Editing a nanobody against a GIY-YIG domain-containing protein

The target was a GIY-YIG domain-containing protein from Alphaproteobacteria.

Target sequence: MDTKSSIGSDGKVQKTNIQTGRDLIKSQIPLLPQKPGVYRMLDEGGNVLYVGKAVNLKKRVVSYTKPERISQRILRMVSETRKLEIITTHTEVEALLLESNLIKQFKPRFNVLLRDDKSFAQYIFTRR

Starting nanobody, numbered sequentially along the chain: QVQLVESGGGLVRTGGSLRLSCAASGSDISIFMVKWYRQAPGLQREWIATILVGGATDYASSVEGRFTGSRENEETVYLYLNNLEPEDTAVYYCEVLDGASFSYYWGQGTQVTVSS

A model of the two together, with the target as the first chain:
């Protein structure tokens, strides 16, 4: 079984890593609830890239598939994403606390990088 | 494989107390979240409590002030039921999120019966 790429009838087209990550995330959206909770993104090796929380899991995950206004760090994270997992909670407070504990345990690379996203975005803006 | 066992149910009189436990077994299990539910005959399953890793708790208004959740260790969580009323009669279930597998598990339930 060869699952490495898709090839069109003309034999020329391969998905980019960004397209692969985005297509994975898009494929999960119909299955996502409109409930509060947490989610995690994993790479091909099963490493946890990012843990996030949402008031509405479906809406939050949809935002990762919208190409406009996505930061470079978010695009890099999406490009590496190969699995999305979610946990629903009953309240937003539960989601906040669960997210905090999951971040402490897994220390995902992109939680650190995206915590500095404001500084990175200002740096990019000032270099125009 | 993760297995969950709820225990501690039984028959008590109005005003009594019980301690329910939710114990998970399996290699490398780590409870990140336990949700307690109950289901009375003829009614829908009702969420009643959440106990998170780190010890934080959240309760449905129907039980707040009477029920208290606590974490014993990485594999066991308790729910203390105080000032029980006949309306608390139900099968009580725990749903566990294992942090390592990021998966939910359910137990078989434990019966609580509160007599007048």

All structures and outcomes here were computed, with designs judged by predicted interface scores and no affinities measured.

Round 1 made the edit L97H in CDR3, where the binder's Leu97 rested against target Ile87 and Leu98. The modelled interface deteriorated, and the starting design remained the reference. The variant could not be placed reliably, but a polar imidazole probably suited these two aliphatic neighbours poorly.

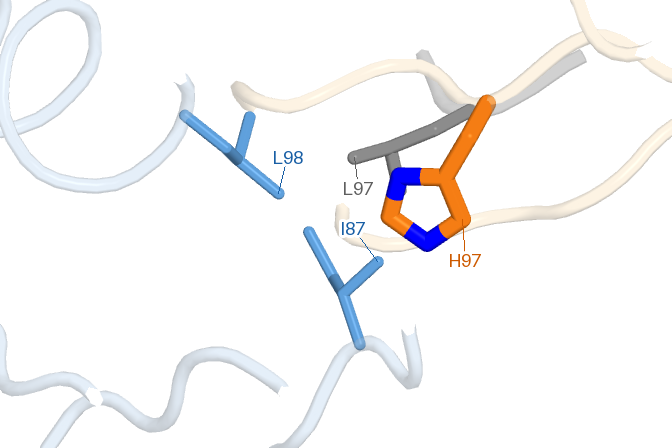
L97H beside target Ile87 and Leu98, with the old side chain gray, the new one orange and target residues blue. In every panel, a dashed line is a polar contact in that particular model; a bond that most other predictions lack is treated as absent in the text.

Round 2 combined L52R/A100G/F102L. In CDR2, Leu52 touched target Leu97. In CDR3, Ala100 had no stable partner, while Phe102 lay against target Arg40, Glu85, Ile86, Ile87 and Leu102. The set was predicted to be damaging and was dropped. Its binding geometry was uncertain; placing a charge beside a leucine and shrinking a well-surrounded ring were both plausible costs.

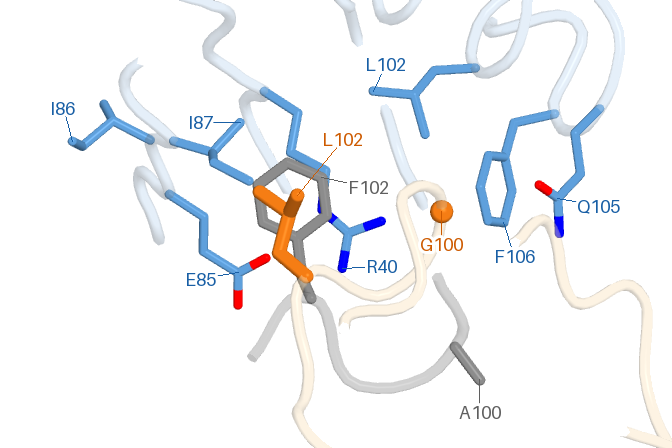
F102L and A100G near target Arg40, Glu85, Ile87, Leu102 and Phe106.

Round 3 paired F32L/A100E, changing the unengaged Ala100 and a CDR1 phenylalanine that touched Leu98, Leu102 and Gln105 on the target's helix. The pair was predicted to be tolerated, without displacing the reference. The model was too uncertain to show what either new side chain did.

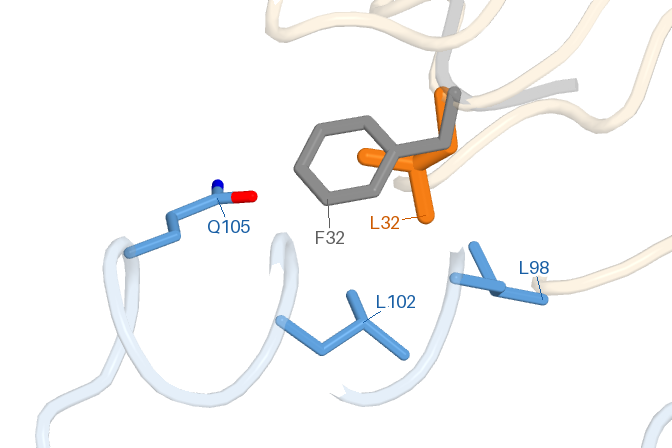
F32L beside target Leu98, Leu102 and Gln105.

Round 4 tried L97Y at the binder leucine facing target Ile87 and Leu98. It was inferior by the score and was discarded. No dependable arrangement emerged, but with histidine also disfavoured, the site appeared to prefer an aliphatic side chain to a ring bearing polar atoms.

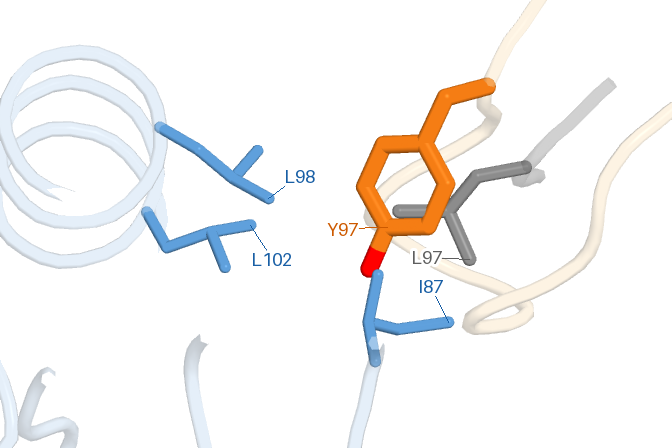
L97Y among target Ile87, Leu98 and Leu102.

Round 5 tested F32L alone, replacing the ring that met target Leu98, Leu102 and Gln105. The predicted result was essentially unchanged, so the reference stood. Leucine retained only the contact with target Leu102, suggesting that the ring's wider reach contributed little.

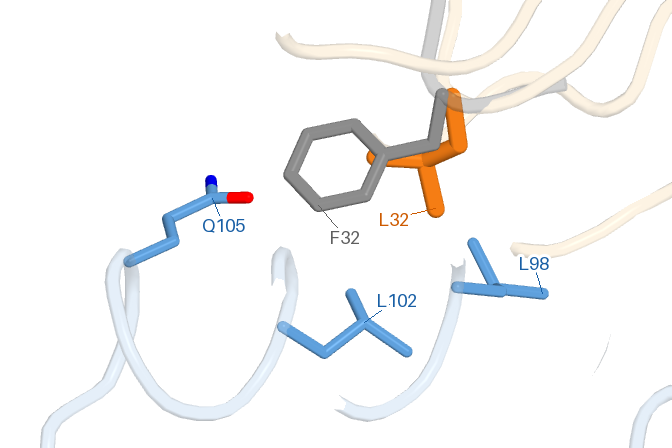
F32L with target Leu98, Leu102 and Gln105.

Round 6 introduced L52K/F102I/Y104T. Binder Leu52 touched target Leu97, and Phe102 covered the patch around target Arg40 and Ile87. Tyr104, also in CDR3, leaned on target Ile87 and hydrogen-bonded to the backbone of Thr88. The result was a predicted loss, and the edits were dropped. The variant's placement was unreliable, although it again combined a charge at binder position 52 with the removal of ring surface at 102.

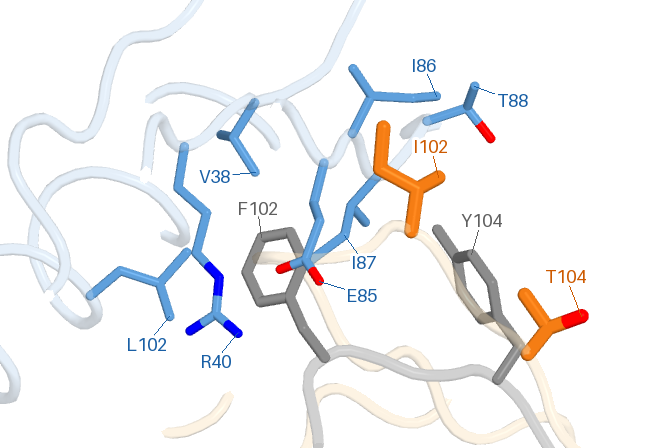
F102I and Y104T, overlaid on the earlier design's pose, near target Arg40, Ile87, Thr88 and Leu102.

Round 7 made T50L in CDR2, where threonine packed against target Glu94 and hydrogen-bonded to it. The edit was predicted to be tolerated but was not adopted. Leucine has no hydroxyl, so that bond may have been dispensable, although the uncertain geometry weakened this inference.

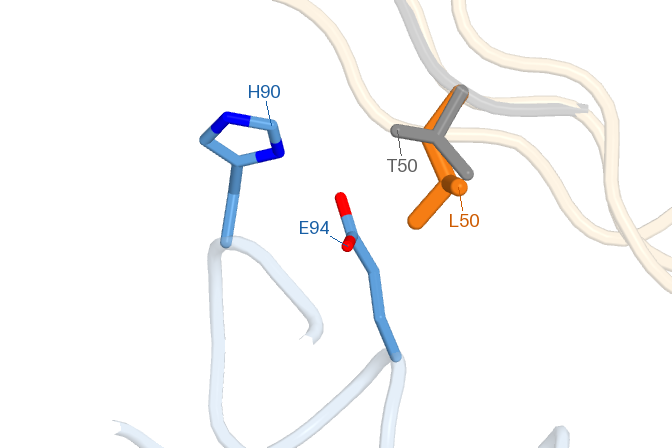
T50L, overlaid on the earlier design's pose, beside target His90 and Glu94.

Round 8 joined G54K/F102L. Gly54 in CDR2 had no regular partner, whereas Phe102 bridged target Arg40, the strand from Glu85 to Ile87, and Leu102. The modelled interface deteriorated, leaving the reference in place, and the complex could not be modelled with confidence. Every variant lacking Phe102 had fared worse, which suggested that its broad, flat ring mattered, though it was never edited alone.

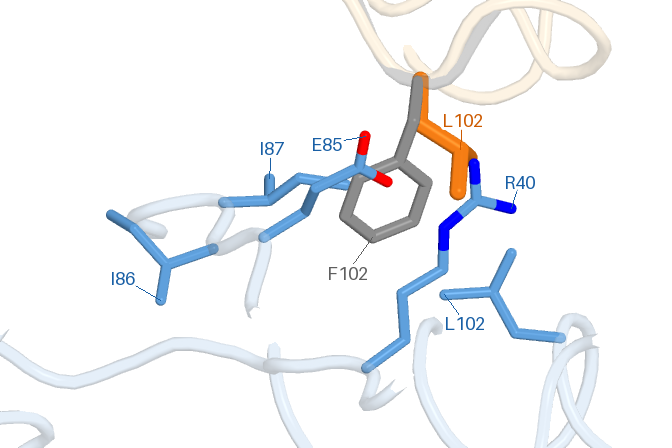
F102L, overlaid on the earlier design's pose, among target Arg40, Glu85, Ile86, Ile87 and Leu102.

Round 9 combined D58V/A100E. Asp58 in CDR2 hydrogen-bonded to target Thr91 but also pressed against the similarly charged Glu94; Ala100 had no stable contact. The pair was predicted to be advantageous and became the reference. Val58 still packed against target Glu94, and Glu100 formed a hydrogen bond to target Gln105, while the bonds to Thr91 and from binder Tyr104 to Thr88 disappeared. Relief of charge repulsion was an attractive explanation, since A100E had brought no gain alongside F32L, but neither edit was isolated.

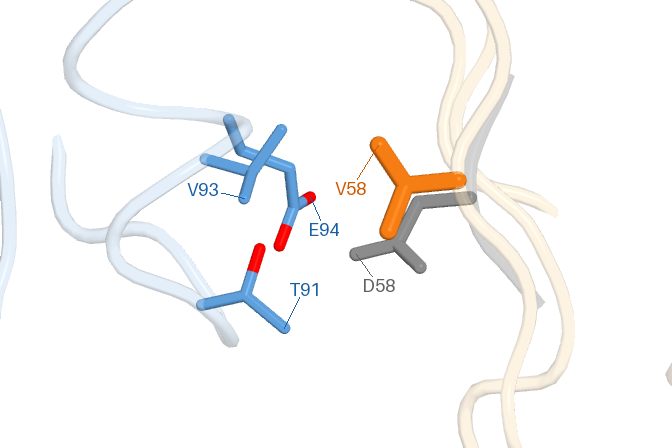
D58V beside target Thr91, Val93 and Glu94.

Round 10 altered CDR2 with V53T/A56Y/V58Q. Val53 touched target Asn101, Ala56 grazed target Leu97, and Val58 met target Glu94. A large predicted loss followed, and the set was rejected. With no trustworthy model the cause remained open, but the edits replaced small nonpolar residues with more polar or bulkier ones all along the target's helix.

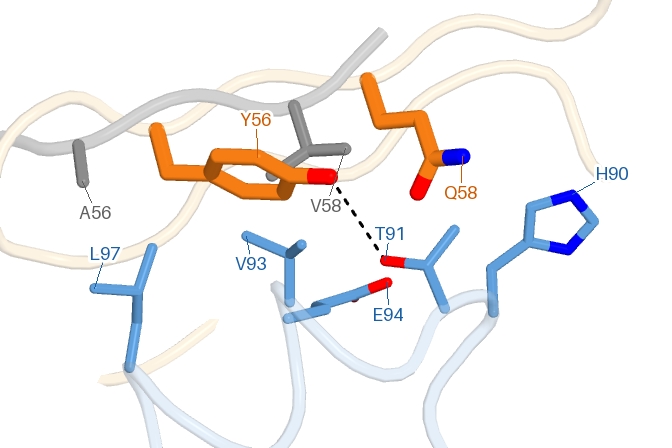
V58Q and A56Y near target Thr91, Val93, Glu94 and Leu97.

Round 11 made S101P in CDR3, at a serine that only brushed target Arg40. It was predicted to be severely damaging and was not kept. The variant had no well-defined placement, and so slight an original contact could hardly explain the loss. Proline restricts the backbone and removes its amide hydrogen, so it may have distorted the loop next to Phe102.

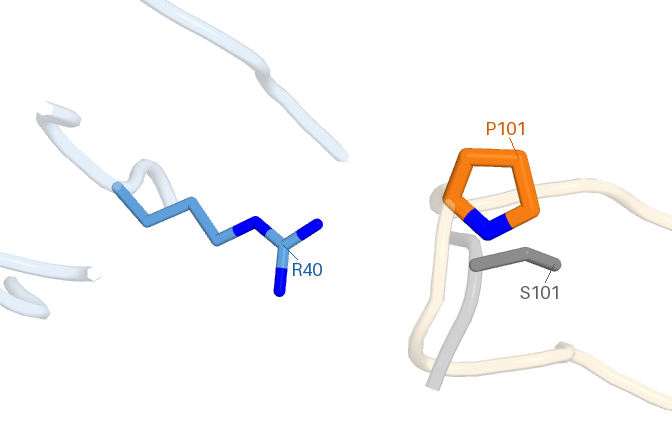
S101P near target Arg40.

Round 12 tried G99A, at a CDR3 glycine in marginal contact with target Arg40 and Phe106. The modelled interface improved, and this design became the reference. The backbones of binder Ala99 and Glu100 now hydrogen-bonded to target Arg40, and Glu100 packed against Phe106. The added methyl group probably steadied the loop in a shape that presented its backbone to the arginine.

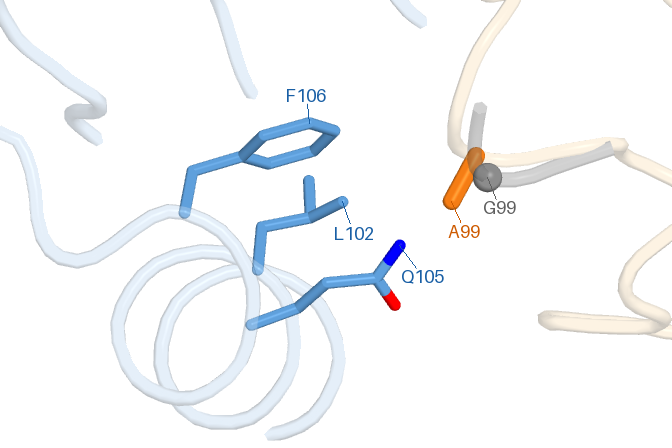
G99A near target Leu102, Gln105 and Phe106.

Round 13 paired M33Q/A56L. Met33 in CDR1 rested on target Leu98, and Ala56 lay at the edge of target Leu97. The variant was inferior by the score and was set aside. Gln33 scarcely reached Leu98, Leu56 added no real packing, and binder Phe32 lost its contacts with target Leu98, Asn101 and Leu102. A new salt bridge between binder Lys35 and target Glu94 apparently could not offset the loosened hydrophobic packing.

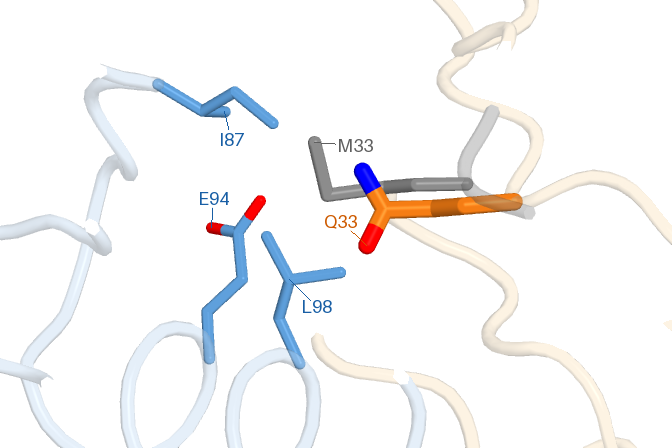
M33Q among target Ile87, Glu94 and Leu98.

Round 14 brought together K35E/V58Y/A99P. Lys35 in CDR1 hydrogen-bonded to the backbone of target Thr88 and lay against His90. Val58 touched target Glu94, and the backbone of Ala99 bonded to target Arg40. The modelled interface deteriorated sharply, and the reference was retained. No reliable structure separated the possible causes: a lost hydrogen-bond donor and an added negative charge near Glu94, a bulky ring at 58, or a proline constraining CDR3.

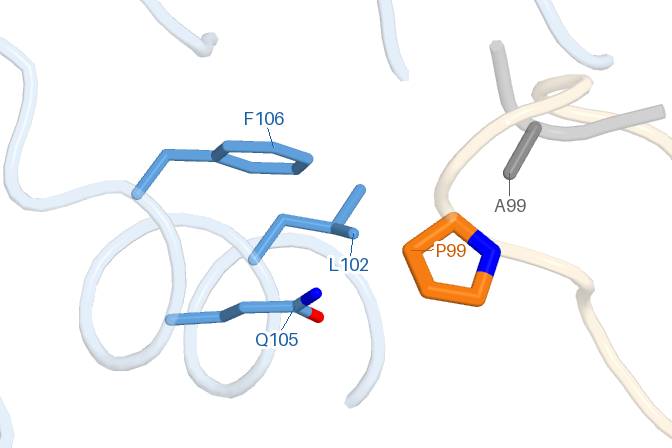
A99P near target Leu102, Gln105 and Phe106.

Round 15 made G54D, at the CDR2 glycine with no consistent target contact. This gave a predicted gain and a new reference. Asp54 packed against target Asn101 and hydrogen-bonded to it, while binder Ala56 settled onto target Leu97. A short carboxylate can accept a hydrogen bond from an asparagine amide, and this pairing probably helped seat the loop against the helix.

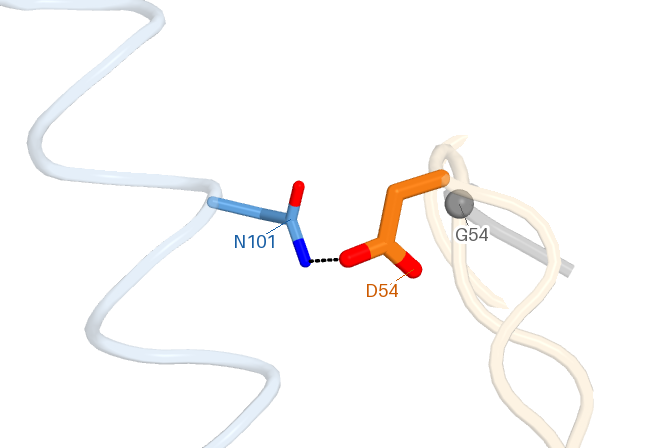
G54D beside target Asn101.

Round 16 introduced F32V/S103R/Y104L. Phe32 by then touched target Leu98, Asn101, Leu102 and Gln105. In CDR3, Ser103 had no stable partner and Tyr104 rested on target Ile87. The design was superior by the score, and all three edits were carried forward. Val32 kept the contacts with both target leucines, Leu104 kept Ile87, and Arg103 remained unengaged. Binder Ser30 gained a hydrogen bond to target Gln105, perhaps because a smaller residue at 32 let CDR1 approach, although no single edit could be credited.

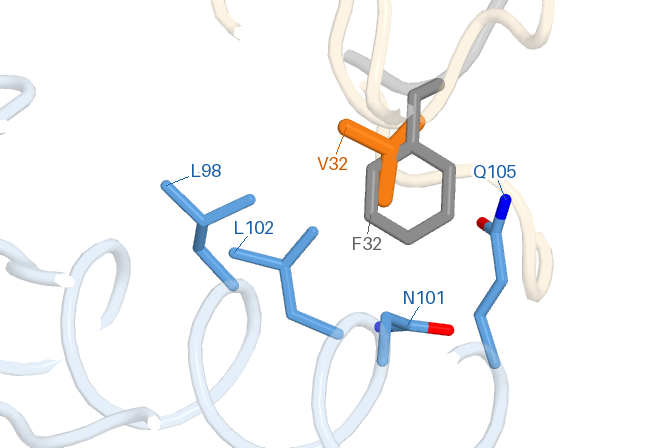
F32V beside target Leu98, Asn101, Leu102 and Gln105.

Round 17 tested V32L, at the valine facing target Leu98 and Leu102. It was predicted to be damaging, so valine stayed. Leucine touched the same residues, and the contacts therefore did not explain the difference. Since leucine had earlier been about equal to phenylalanine, the compact shape of valine may have fitted better than either.

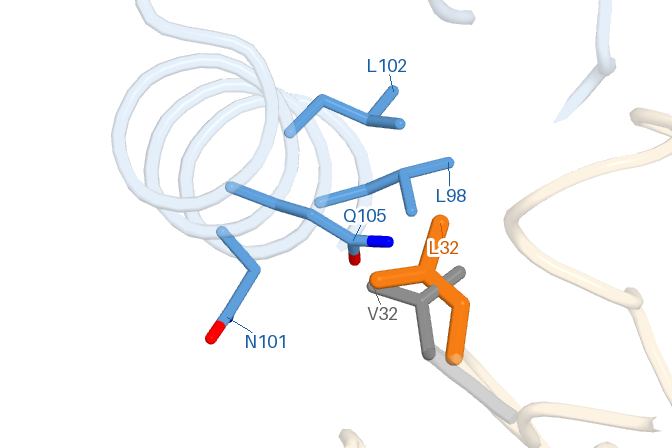
V32L beside target Leu98, Asn101, Leu102 and Gln105.

Round 18 combined D54E/S101R/L104K. Asp54 hydrogen-bonded to target Asn101, Ser101 skimmed target Arg40 and Glu85, and Leu104 packed against target Ile87. The outcome was a predicted loss, and the reference stood. Glu54 formed a salt bridge with target Lys104 and bonded to Asn101 through backbone, while Arg101 remained peripheral. The binder's Lys104 kept Ile87 and bonded to the backbone of target Thr88. However, binder Lys35 lost that same bond, and both it and Tyr37 left target His90. New packing by Val32 on target Asn101, and by Met33 and Lys35 on Glu94, apparently did not compensate.

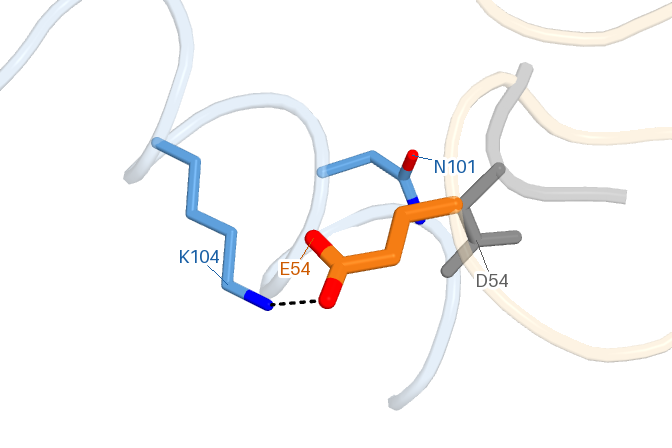
D54E beside target Asn101 and Lys104.

The best design was that of round 16, carrying F32V/G54D/D58V/G99A/A100E/S103R/Y104L. It was far superior to the start by the score, and its interface was predicted with confidence.

Final sequence: QVQLVESGGGLVRTGGSLRLSCAASGSDISIVMVKWYRQAPGLQREWIATILVDGATVYASSVEGRFTGSRENEETVYLYLNNLEPEDTAVYYCEVLDAESFRLYWGQGTQVTVSS

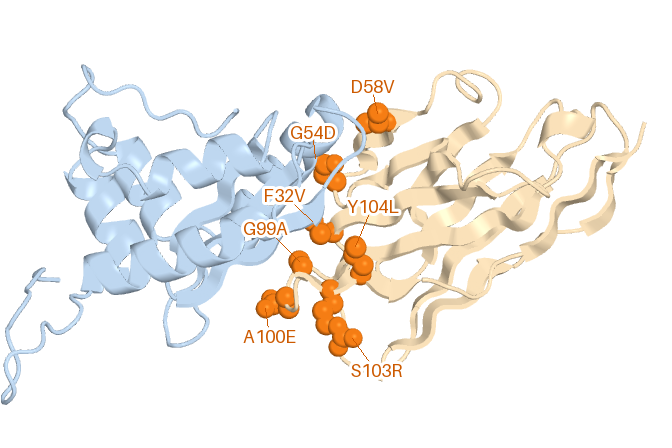
The whole final complex, with the target pale blue, the binder pale orange and side chains that differ from the start shown as orange spheres.

Overall, the predictions favoured nonpolar coverage of target Ile87, Leu97, Leu98 and Leu102. The binder supplied it with valine at 32, methionine at 33, leucines at 52, 97 and 104, and phenylalanine at 102. They also favoured alanine at 99, where the CDR3 backbone engaged target Arg40, and aspartate at 54, facing target Asn101. The preferred design had a small uncharged residue at 58 beside target Glu94, with Ser30 and Glu100 bonding to target Gln105. It retained Lys35 against the backbone of target Thr88, and framework Tyr37 and Trp47 against His90.

The predictions disfavoured histidine or tyrosine at binder position 97, proline at 101, and leucine in place of Val32. On the less direct evidence of combined edits, they also argued against removing Phe102, putting a positive charge at 52, making 33 polar, reversing the charge at 35, or placing proline at 99. New salt bridges brought no predicted gain when established packing was lost with them.